A minibinder against a ketosteroid isomerase-like protein

The target was a ketosteroid isomerase-like protein from Pseudomonadota.

Target sequence: MIARSPEHAIALIDKAFEEADIDTLVGLYEEHAVLIPTATVVRQEIRGRQQLHDFYSGLLAPGRFTVRQHQTHVVQVDDIALVTIRWTLSAKDRQPQTLIATVVFRRQADGAWMDLIDSGPAVLDQSDGIESLQM

Starting binder sequence: SEEELEELQKEAKALRAEYIKAYKDGDEAGKKKIKEEFEELVKKLEKLVKDNEDDEDLKKALTKVMNSFIAFEIFMLIFRN

Computed backbone of the complex, before any changes:
């Protein structure tokens, strides 16, 4: 599957995440892509497709999540797009959680947009006035 | 050592299973207690990393364990409420 825009890349990632299709999900990242945890005590960067595969396999093993995007803000310069995503994850019978992540996508030589640097997620508390943020 | 790492993985797996059960049961006190126990395991992992900085084979194994700890922390973060 080829992503035609940063927004399309996000939609493909969300779909693969919901389906727990780890191979497809990791394939939407560049070979040397980096995930940077920002809200965990362990702060080691997750580097490359093998480590991302291990990471997502662990995250998605307990069950499936439904993904809903609320806001996506894209700033693109040439073949680089900085994207801030406000999205909601929900599991069956549980209250949804709203998250913020910052992602850098890069357009490949064949025109596909791929995840290069993925920073987050951070959980937004209701008391922080999230609705007033201009995302 | 490799034995210490294997024990940490085993303990983390057990806590993860307990957390998933608490999450499915709506057991909020259980989730909080398990999160606190996991934080103690993170301290042990950090010490093991610090004590073995020069062992390249162990560092590769530690990286894999640290990534699984990150995944579990994010899971707990998502479902903390």
């Amino acid at each position: 599957m080829i992503a035609r825009s940063p927004e399309h890349a996000i939609a493909l990632i969300d779909k693969a995440f919901e389906e727990a299709d780890i191979d497809t999900l990791v394939g939407l990242y560049e070979e040397h892509a980096v995930l940077i945890p920002t809200a965990t005590v362990v702060r080691q960067e997750i580097r490359g497709r093998q480590q991302l595969h291990d990471f997502y396999s662990g995250l998605l093993a307990p069950g499936r999540f439904t993904v809903r995007q609320h806001q996506t803000h894209v700033v693109q310069v040439d073949d680089i797009a900085l994207v801030t995503i406000r999205w909601t994850l929900s599991a069956k019978d549980r209250q949804p959680q709203t998250l913020i992540a910052t992602v850098v996508f890069r357009r490949q030589a064949d025109g596909a947009w791929m995840d290069l640097i993925d920073s987050g997620p951070a959980v937004l508390d209701q008391s922080d006035g999230i609705e007033s943020l201009q995302m | 050592s490799e034995e210490e790492l294997e024990e940490l993985q085993k303990e983390a797996k057990a806590l993860r299973a307990e957390y998933i059960k608490a999450y499915k049961d709506g057991d909020e006190a259980g989730k909080k207690k398990i999160k606190e126990e996991f934080e103690e395991l993170v301290k042990k992992l950090e010490k093991l990393v610090k004590d073995n900085e020069d062992d390249e084979d162990l560092k590769k194994a530690l990286t894999k364990v640290m990534n699984s700890f990150i995944a579990f922390e994010i899971f707990m973060l998502i479902f903390r409420n």

All structures and binding outcomes described here were computed by a predictive model rather than measured.

The first step was Y23W/F79L. The binder's Y23 lay against the target's R94 and shared a backbone hydrogen bond with it, while F79, at the end of the third helix, rested on the target's F65 and A91. Predicted binding was stronger, and the double mutant became the best design so far. W23 reached A91, and L79 kept only F65. The larger indole may have taken over surface vacated by the smaller leucine, although this step could not separate their contributions.

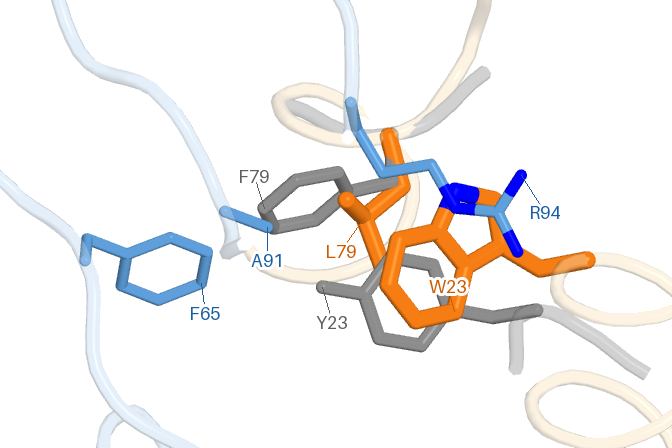
Y23W/F79L beside the target's F65, A91 and R94, with old side chains in gray, new ones in orange and target residues in blue. Throughout, dashed lines are the polar contacts of just the one model drawn; some don't hold up in repeat predictions, and the text doesn't count them.

K64R changed a third-helix lysine that had no persistent contact with the target. Computed binding went down, and the lysine stayed. Arginine kept the positive charge and likewise found no lasting partner, so the contacts did not explain the loss.

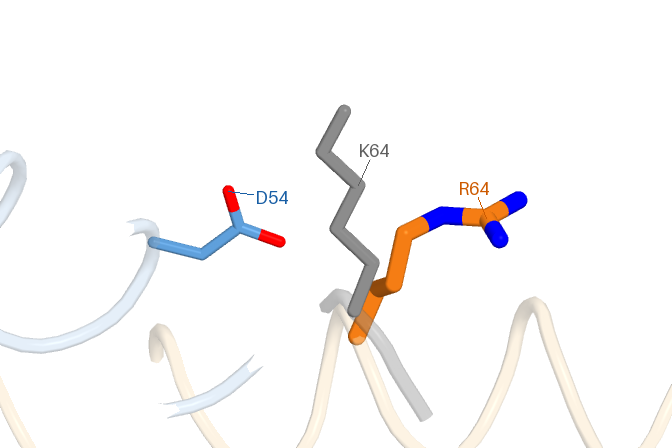
K64R with the target's D54.

Next came E73D. This third-helix glutamate lay along the target's loop residues T40 and V41 and hydrogen-bonded to the backbone of V41 and V42. The modelled interface deteriorated sharply, and the mutation was rejected. The binder could no longer be placed with confidence. Aspartate carries the same charge but is one methylene shorter, which probably left it unable to reach the loop backbone.

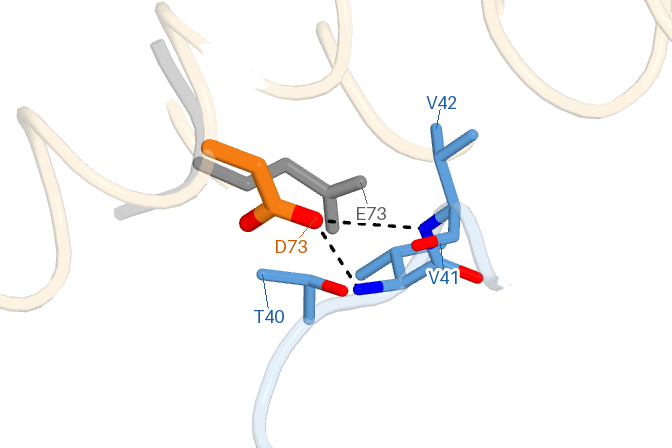
E73D with the target's T40, V41 and V42.

I74S replaced the neighboring isoleucine, which nestled among the target's T40, F55, L59 and P121. Predicted binding was weaker, so I74 was retained. Serine touched only F55. The binder's F75 and I78 also lost the target's F65, and its L77 lost V123. A small polar side chain apparently left this largely hydrophobic site underfilled and loosened the end of the helix.

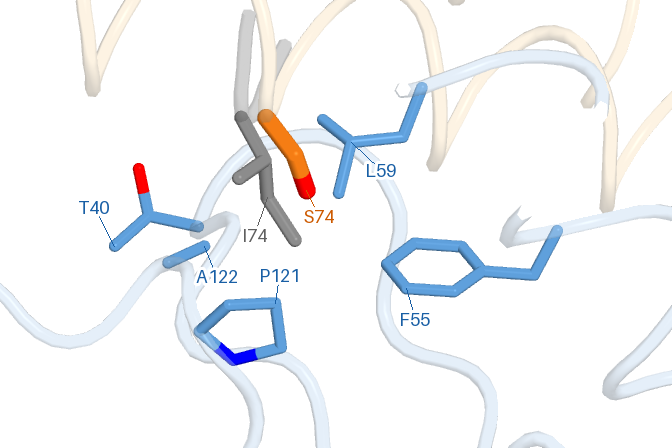
I74S among the target's T40, F55, L59, P121 and A122.

In the fifth step, F75I, the outgoing phenylalanine covered the target's L59, P62 and F65. The mutation was predicted to boost binding and was carried forward. Isoleucine held L59 and P62 but gave up F65, and the binder's R16 lost a hydrogen bond to the backbone of the target's G58. These losses offered no explanation for the gain, though a compact aliphatic group may have fitted more comfortably than a ring.

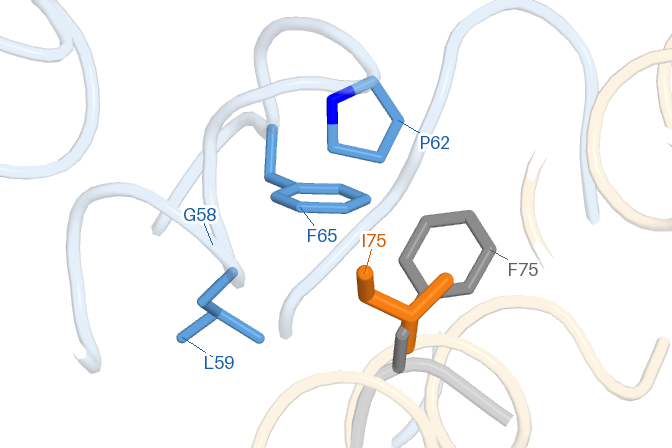
F75I with the target's G58, L59, P62 and F65.

N81S altered the binder's terminal residue, which only grazed the target's Q95 and Q97. Computed binding was essentially unchanged, and the best design so far kept its asparagine. Serine did form a hydrogen bond to Q97, but such a bond at a chain end probably competes with water and adds little.

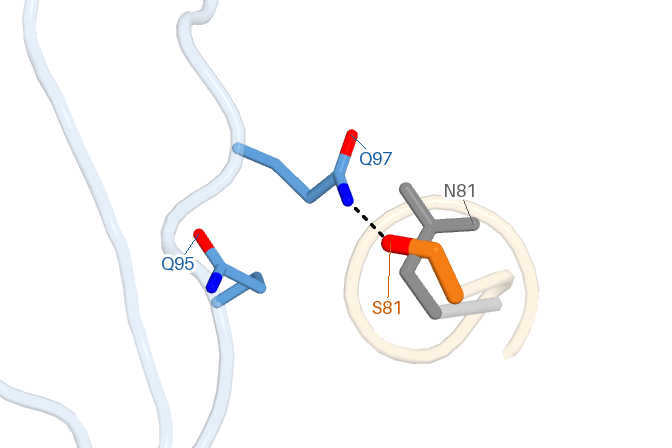
N81S with the target's Q95 and Q97.

The following step paired W23A/M66Q. In the first helix, W23 leaned on the target's A91 and R94, with a backbone hydrogen bond to the latter; in the third, M66 lay against the target's V42 and Q44. The pair was predicted to diminish binding and was dropped. A23 kept only the hydrogen bond, while Q66 retained both of methionine's partners. The binder's I78 and L79 picked up contacts with the target's A91 and R94, respectively, but its I70 lost the target's I46. Removing the indole and placing a polar amide against a valine were both plausible causes.

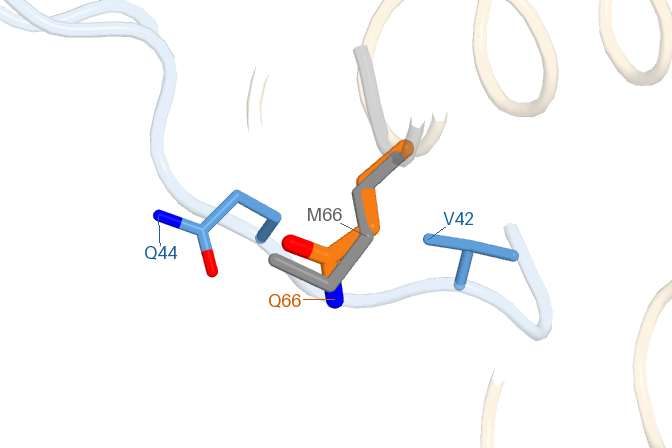
M66Q with the target's V42 and Q44.

R80P replaced an arginine just past the third helix, which lay against the target's Q97, hydrogen-bonded to it and formed a salt bridge with D125. The modelled interface deteriorated, and R80 remained. Proline still touched Q97 but made neither polar interaction. The binder's L79 gained contact with the target's P62 and F65, while its A71 lost L59. The missing charge pair was a likely cost, perhaps compounded by proline's restriction of the backbone.

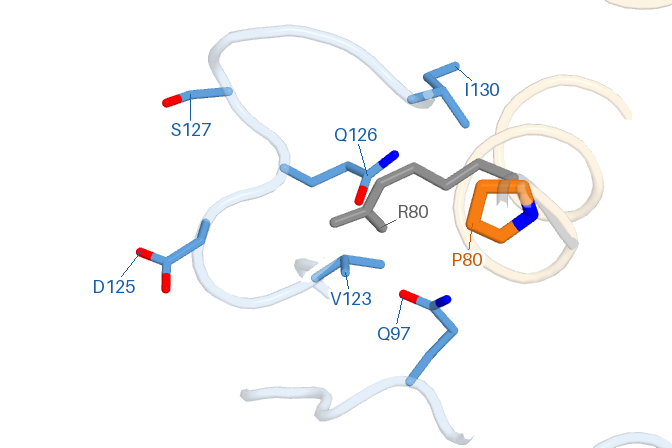
R80P with the target's Q97, V123, D125, Q126, S127 and I130.

R16F/R80P combined that proline with a mutation in the first helix, where R16 just brushed the target's G58. R80 again started out engaged with the target's Q97 and D125. Computed binding fell steeply, and neither mutation was kept. No reliable binding arrangement emerged. Because R80P alone had cost less, the phenylalanine probably added to the damage, though it was not tested by itself.

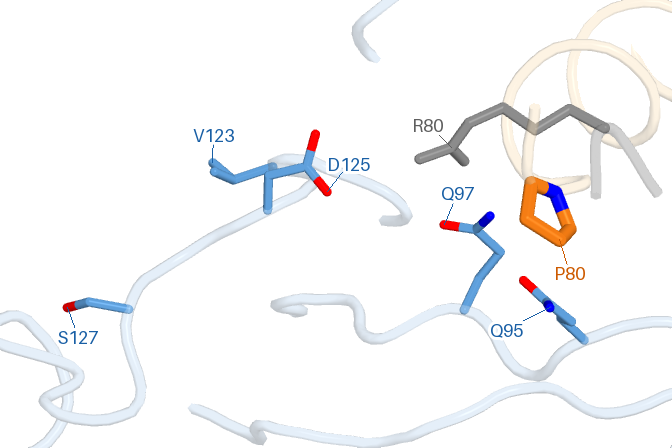
R80P with the target's Q95, Q97, V123, D125 and S127.

The tenth step was F69Y/E73K. The binder's F69 made marginal contact with the target's V42, and E73 held the target's loop from T40 to V42. Predicted binding was much weaker, and the pair was discarded. The model found no convincing placement for the binder. Lysine cannot accept hydrogen bonds from backbone amides as a carboxylate can, which made it the likelier cause, but the tyrosine's added hydroxyl could not be excluded.

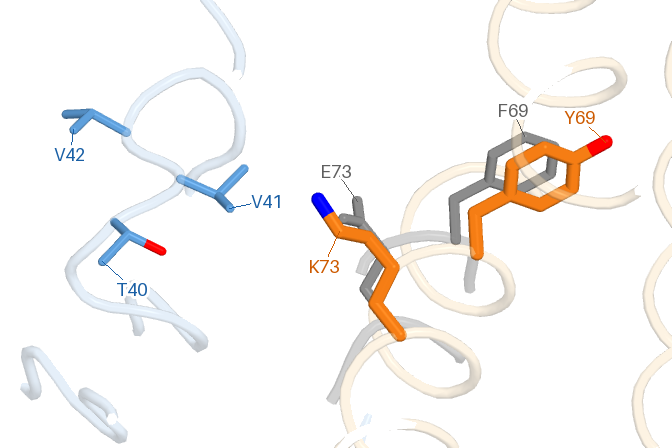
F69Y/E73K with the target's T40, V41 and V42.

I74F/L77F introduced two aromatic rings into the third helix. I74 sat among the target's T40, F55, L59 and P121, and L77 rested on V123. Together the mutations were predicted to diminish binding greatly, and both were set aside. The binder's position became uncertain. One or both rings may have been too bulky for the space, suggesting that hydrophobicity alone was not enough here.

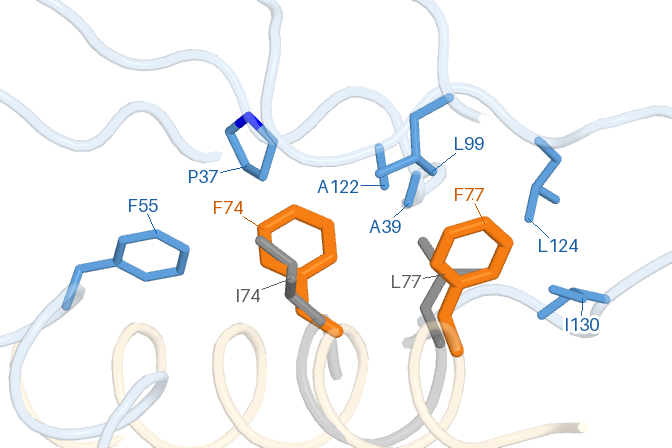
I74F/L77F with the target's P37, A39, F55, L99, A122, L124 and I130.

E46D shortened a second-helix glutamate that was only faintly in touch with the target's V41. Computed binding went down, leaving the best design so far in place. Aspartate had no consistent target contact. So small a contact hardly accounted for the result, and aspartate's lower helix propensity may have mattered more.

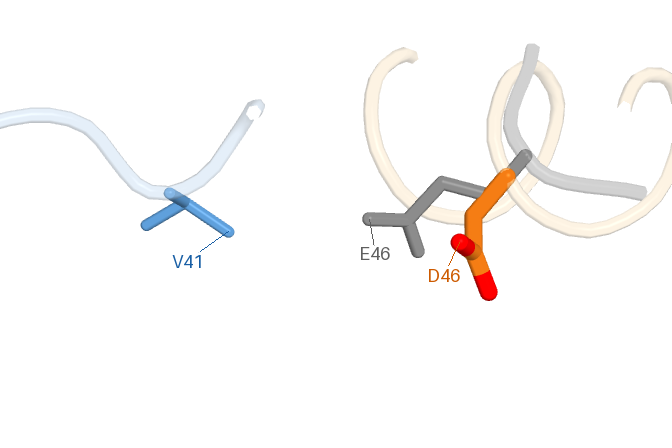
E46D with the target's V41.

N67M exchanged a third-helix asparagine whose one contact was a hydrogen bond to the target's Q51. The modelled interface improved markedly, and this became the best design so far. Methionine spread across the target's I46, Q51, D54 and F55. Elsewhere, the binder's E39 met the target's V41, its T63 settled against Q51, and its K64 formed a salt bridge with D54. The long, flexible side chain probably filled a partly hydrophobic patch that asparagine had left open, and seated the helix better.

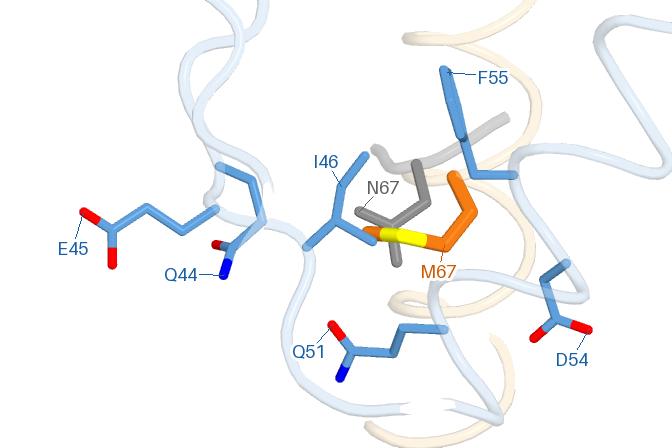
N67M with the target's Q44, E45, I46, Q51, D54 and F55.

L79F restored the original phenylalanine, at a position where leucine now only skimmed the target's F65 and A91. Predicted binding was weaker, and leucine stayed. The ring made firmer contact with both residues, but the binder's W23 lost A91. The two aromatic side chains seemed to compete for one surface, suggesting that leucine's value lay in leaving room for the tryptophan.

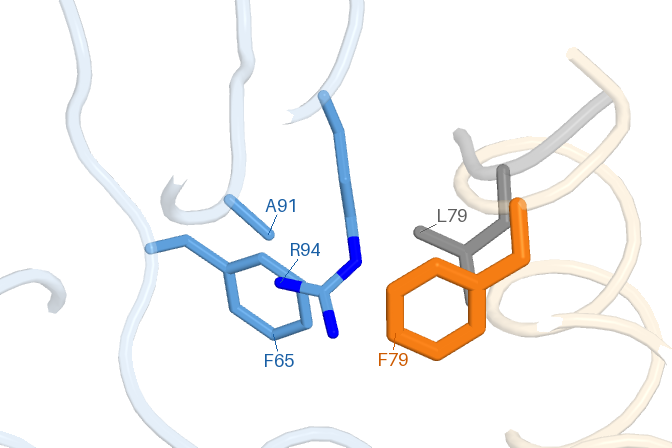
L79F with the target's F65, A91 and R94.

E73L put a nonpolar residue in place of the glutamate that lay on the target's T40 and V41 and bonded to the backbone of V41 and V42. The mutation was predicted to diminish binding and was not adopted. Leucine touched both valines but could form no side-chain hydrogen bonds. The binder's M66 also lost the target's V42 and Q44, and its I20 lost P62. Taken with the aspartate and lysine variants, this suggested that the site called for both glutamate's reach and its carboxylate.

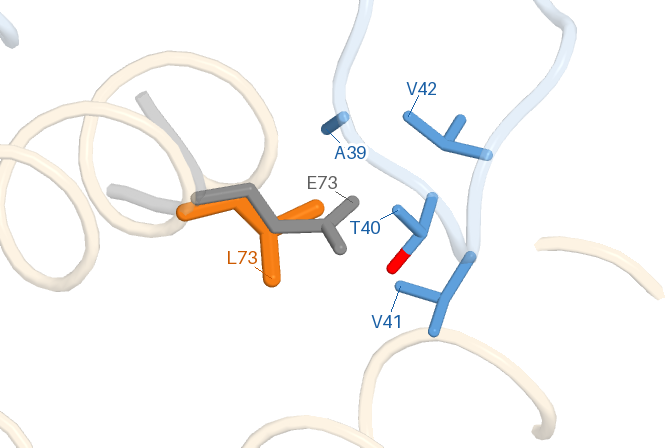
E73L with the target's A39, T40, V41 and V42.

With I20L, a first-helix isoleucine resting on the target's P62 became its isomer. Predicted binding held about level, and I20 was left as it was. Leucine kept the P62 contact, while the binder's N81 gained contact and a hydrogen bond with the target's Q97. Either aliphatic shape seemed adequate against the proline.

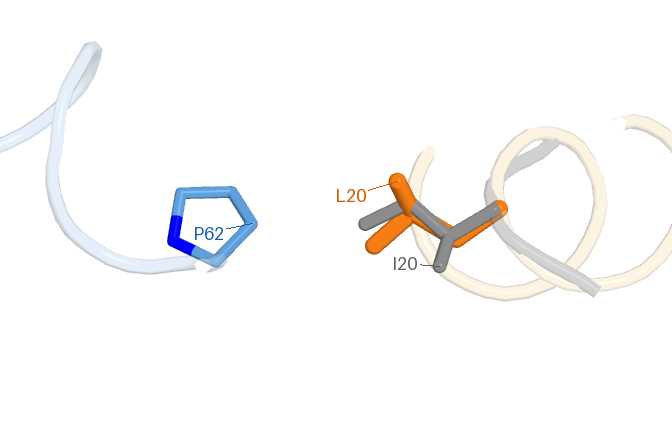
I20L with the target's P62.

The next step was I74T/L79F. I74 was seated on the target's F55, L59 and P121, and L79 lightly touched F65 and A91. Computed binding went down, and the pair was not carried forward. T74 kept only L59, while F79 contacted F65, A91 and Q97. The binder's E73 gained the target's A39 and a hydrogen bond to the T40 backbone, and I78 traded F65 for Q97, but M66 lost Q44. Threonine may have underfilled the site as serine had, although L79F had been unfavorable alone, so threonine's share was unclear.

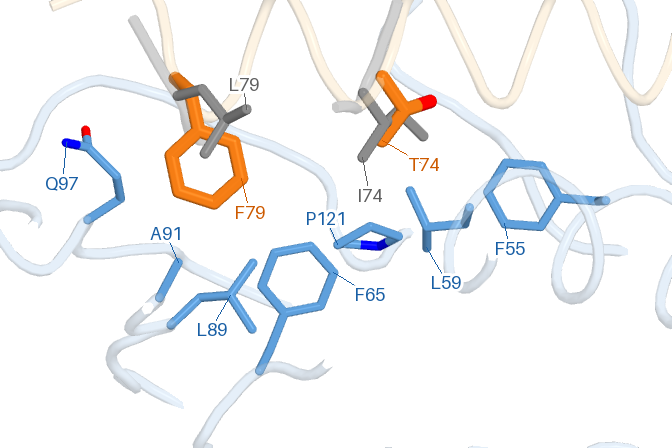
I74T/L79F with the target's F55, L59, F65, L89, A91, Q97 and P121.

The best design overall carried Y23W/N67M/F75I/F79L. Its predicted binding was far stronger than that of the starting binder, and its interface was modelled with confidence.

Final binder sequence: SEEELEELQKEAKALRAEYIKAWKDGDEAGKKKIKEEFEELVKKLEKLVKDNEDDEDLKKALTKVMMSFIAFEIIMLILRN

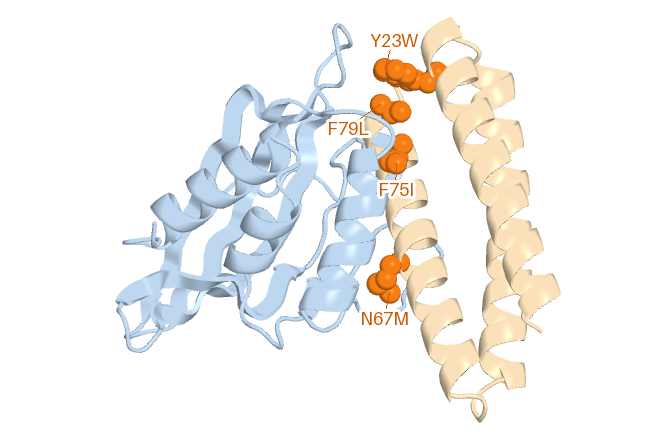
The final complex, with the target in pale blue, the binder in pale orange and side chains that differ from the start as orange spheres.

For this target, the predictions favored a binder whose third helix laid well-fitted nonpolar side chains across the surface around the target's F55 and L59. The clearest gain came from methionine at binder position 67, reaching the target's I46 and F55. Isoleucine suited position 74, where serine, and paired mutations containing threonine or phenylalanine, fared worse. The binder's M66, I70, A71, L77 and I78 completed this face, though none was varied alone. Aliphatic residues were preferred to phenylalanine at positions 75 and 79. From the first helix, W23 covered the target's A91 and R94, and either isoleucine or leucine at position 20 served against P62.

The predictions also favored keeping the binder's charged anchors: E73 against the backbone of the target's V41 and V42, R80 paired with D125, and lysine rather than arginine at position 64, near D54. The changes to avoid were shortening E73 or removing its carboxylate, leaving position 74 small and polar, crowding the end of the third helix with aromatic rings, and placing proline at position 80 or aspartate at position 46.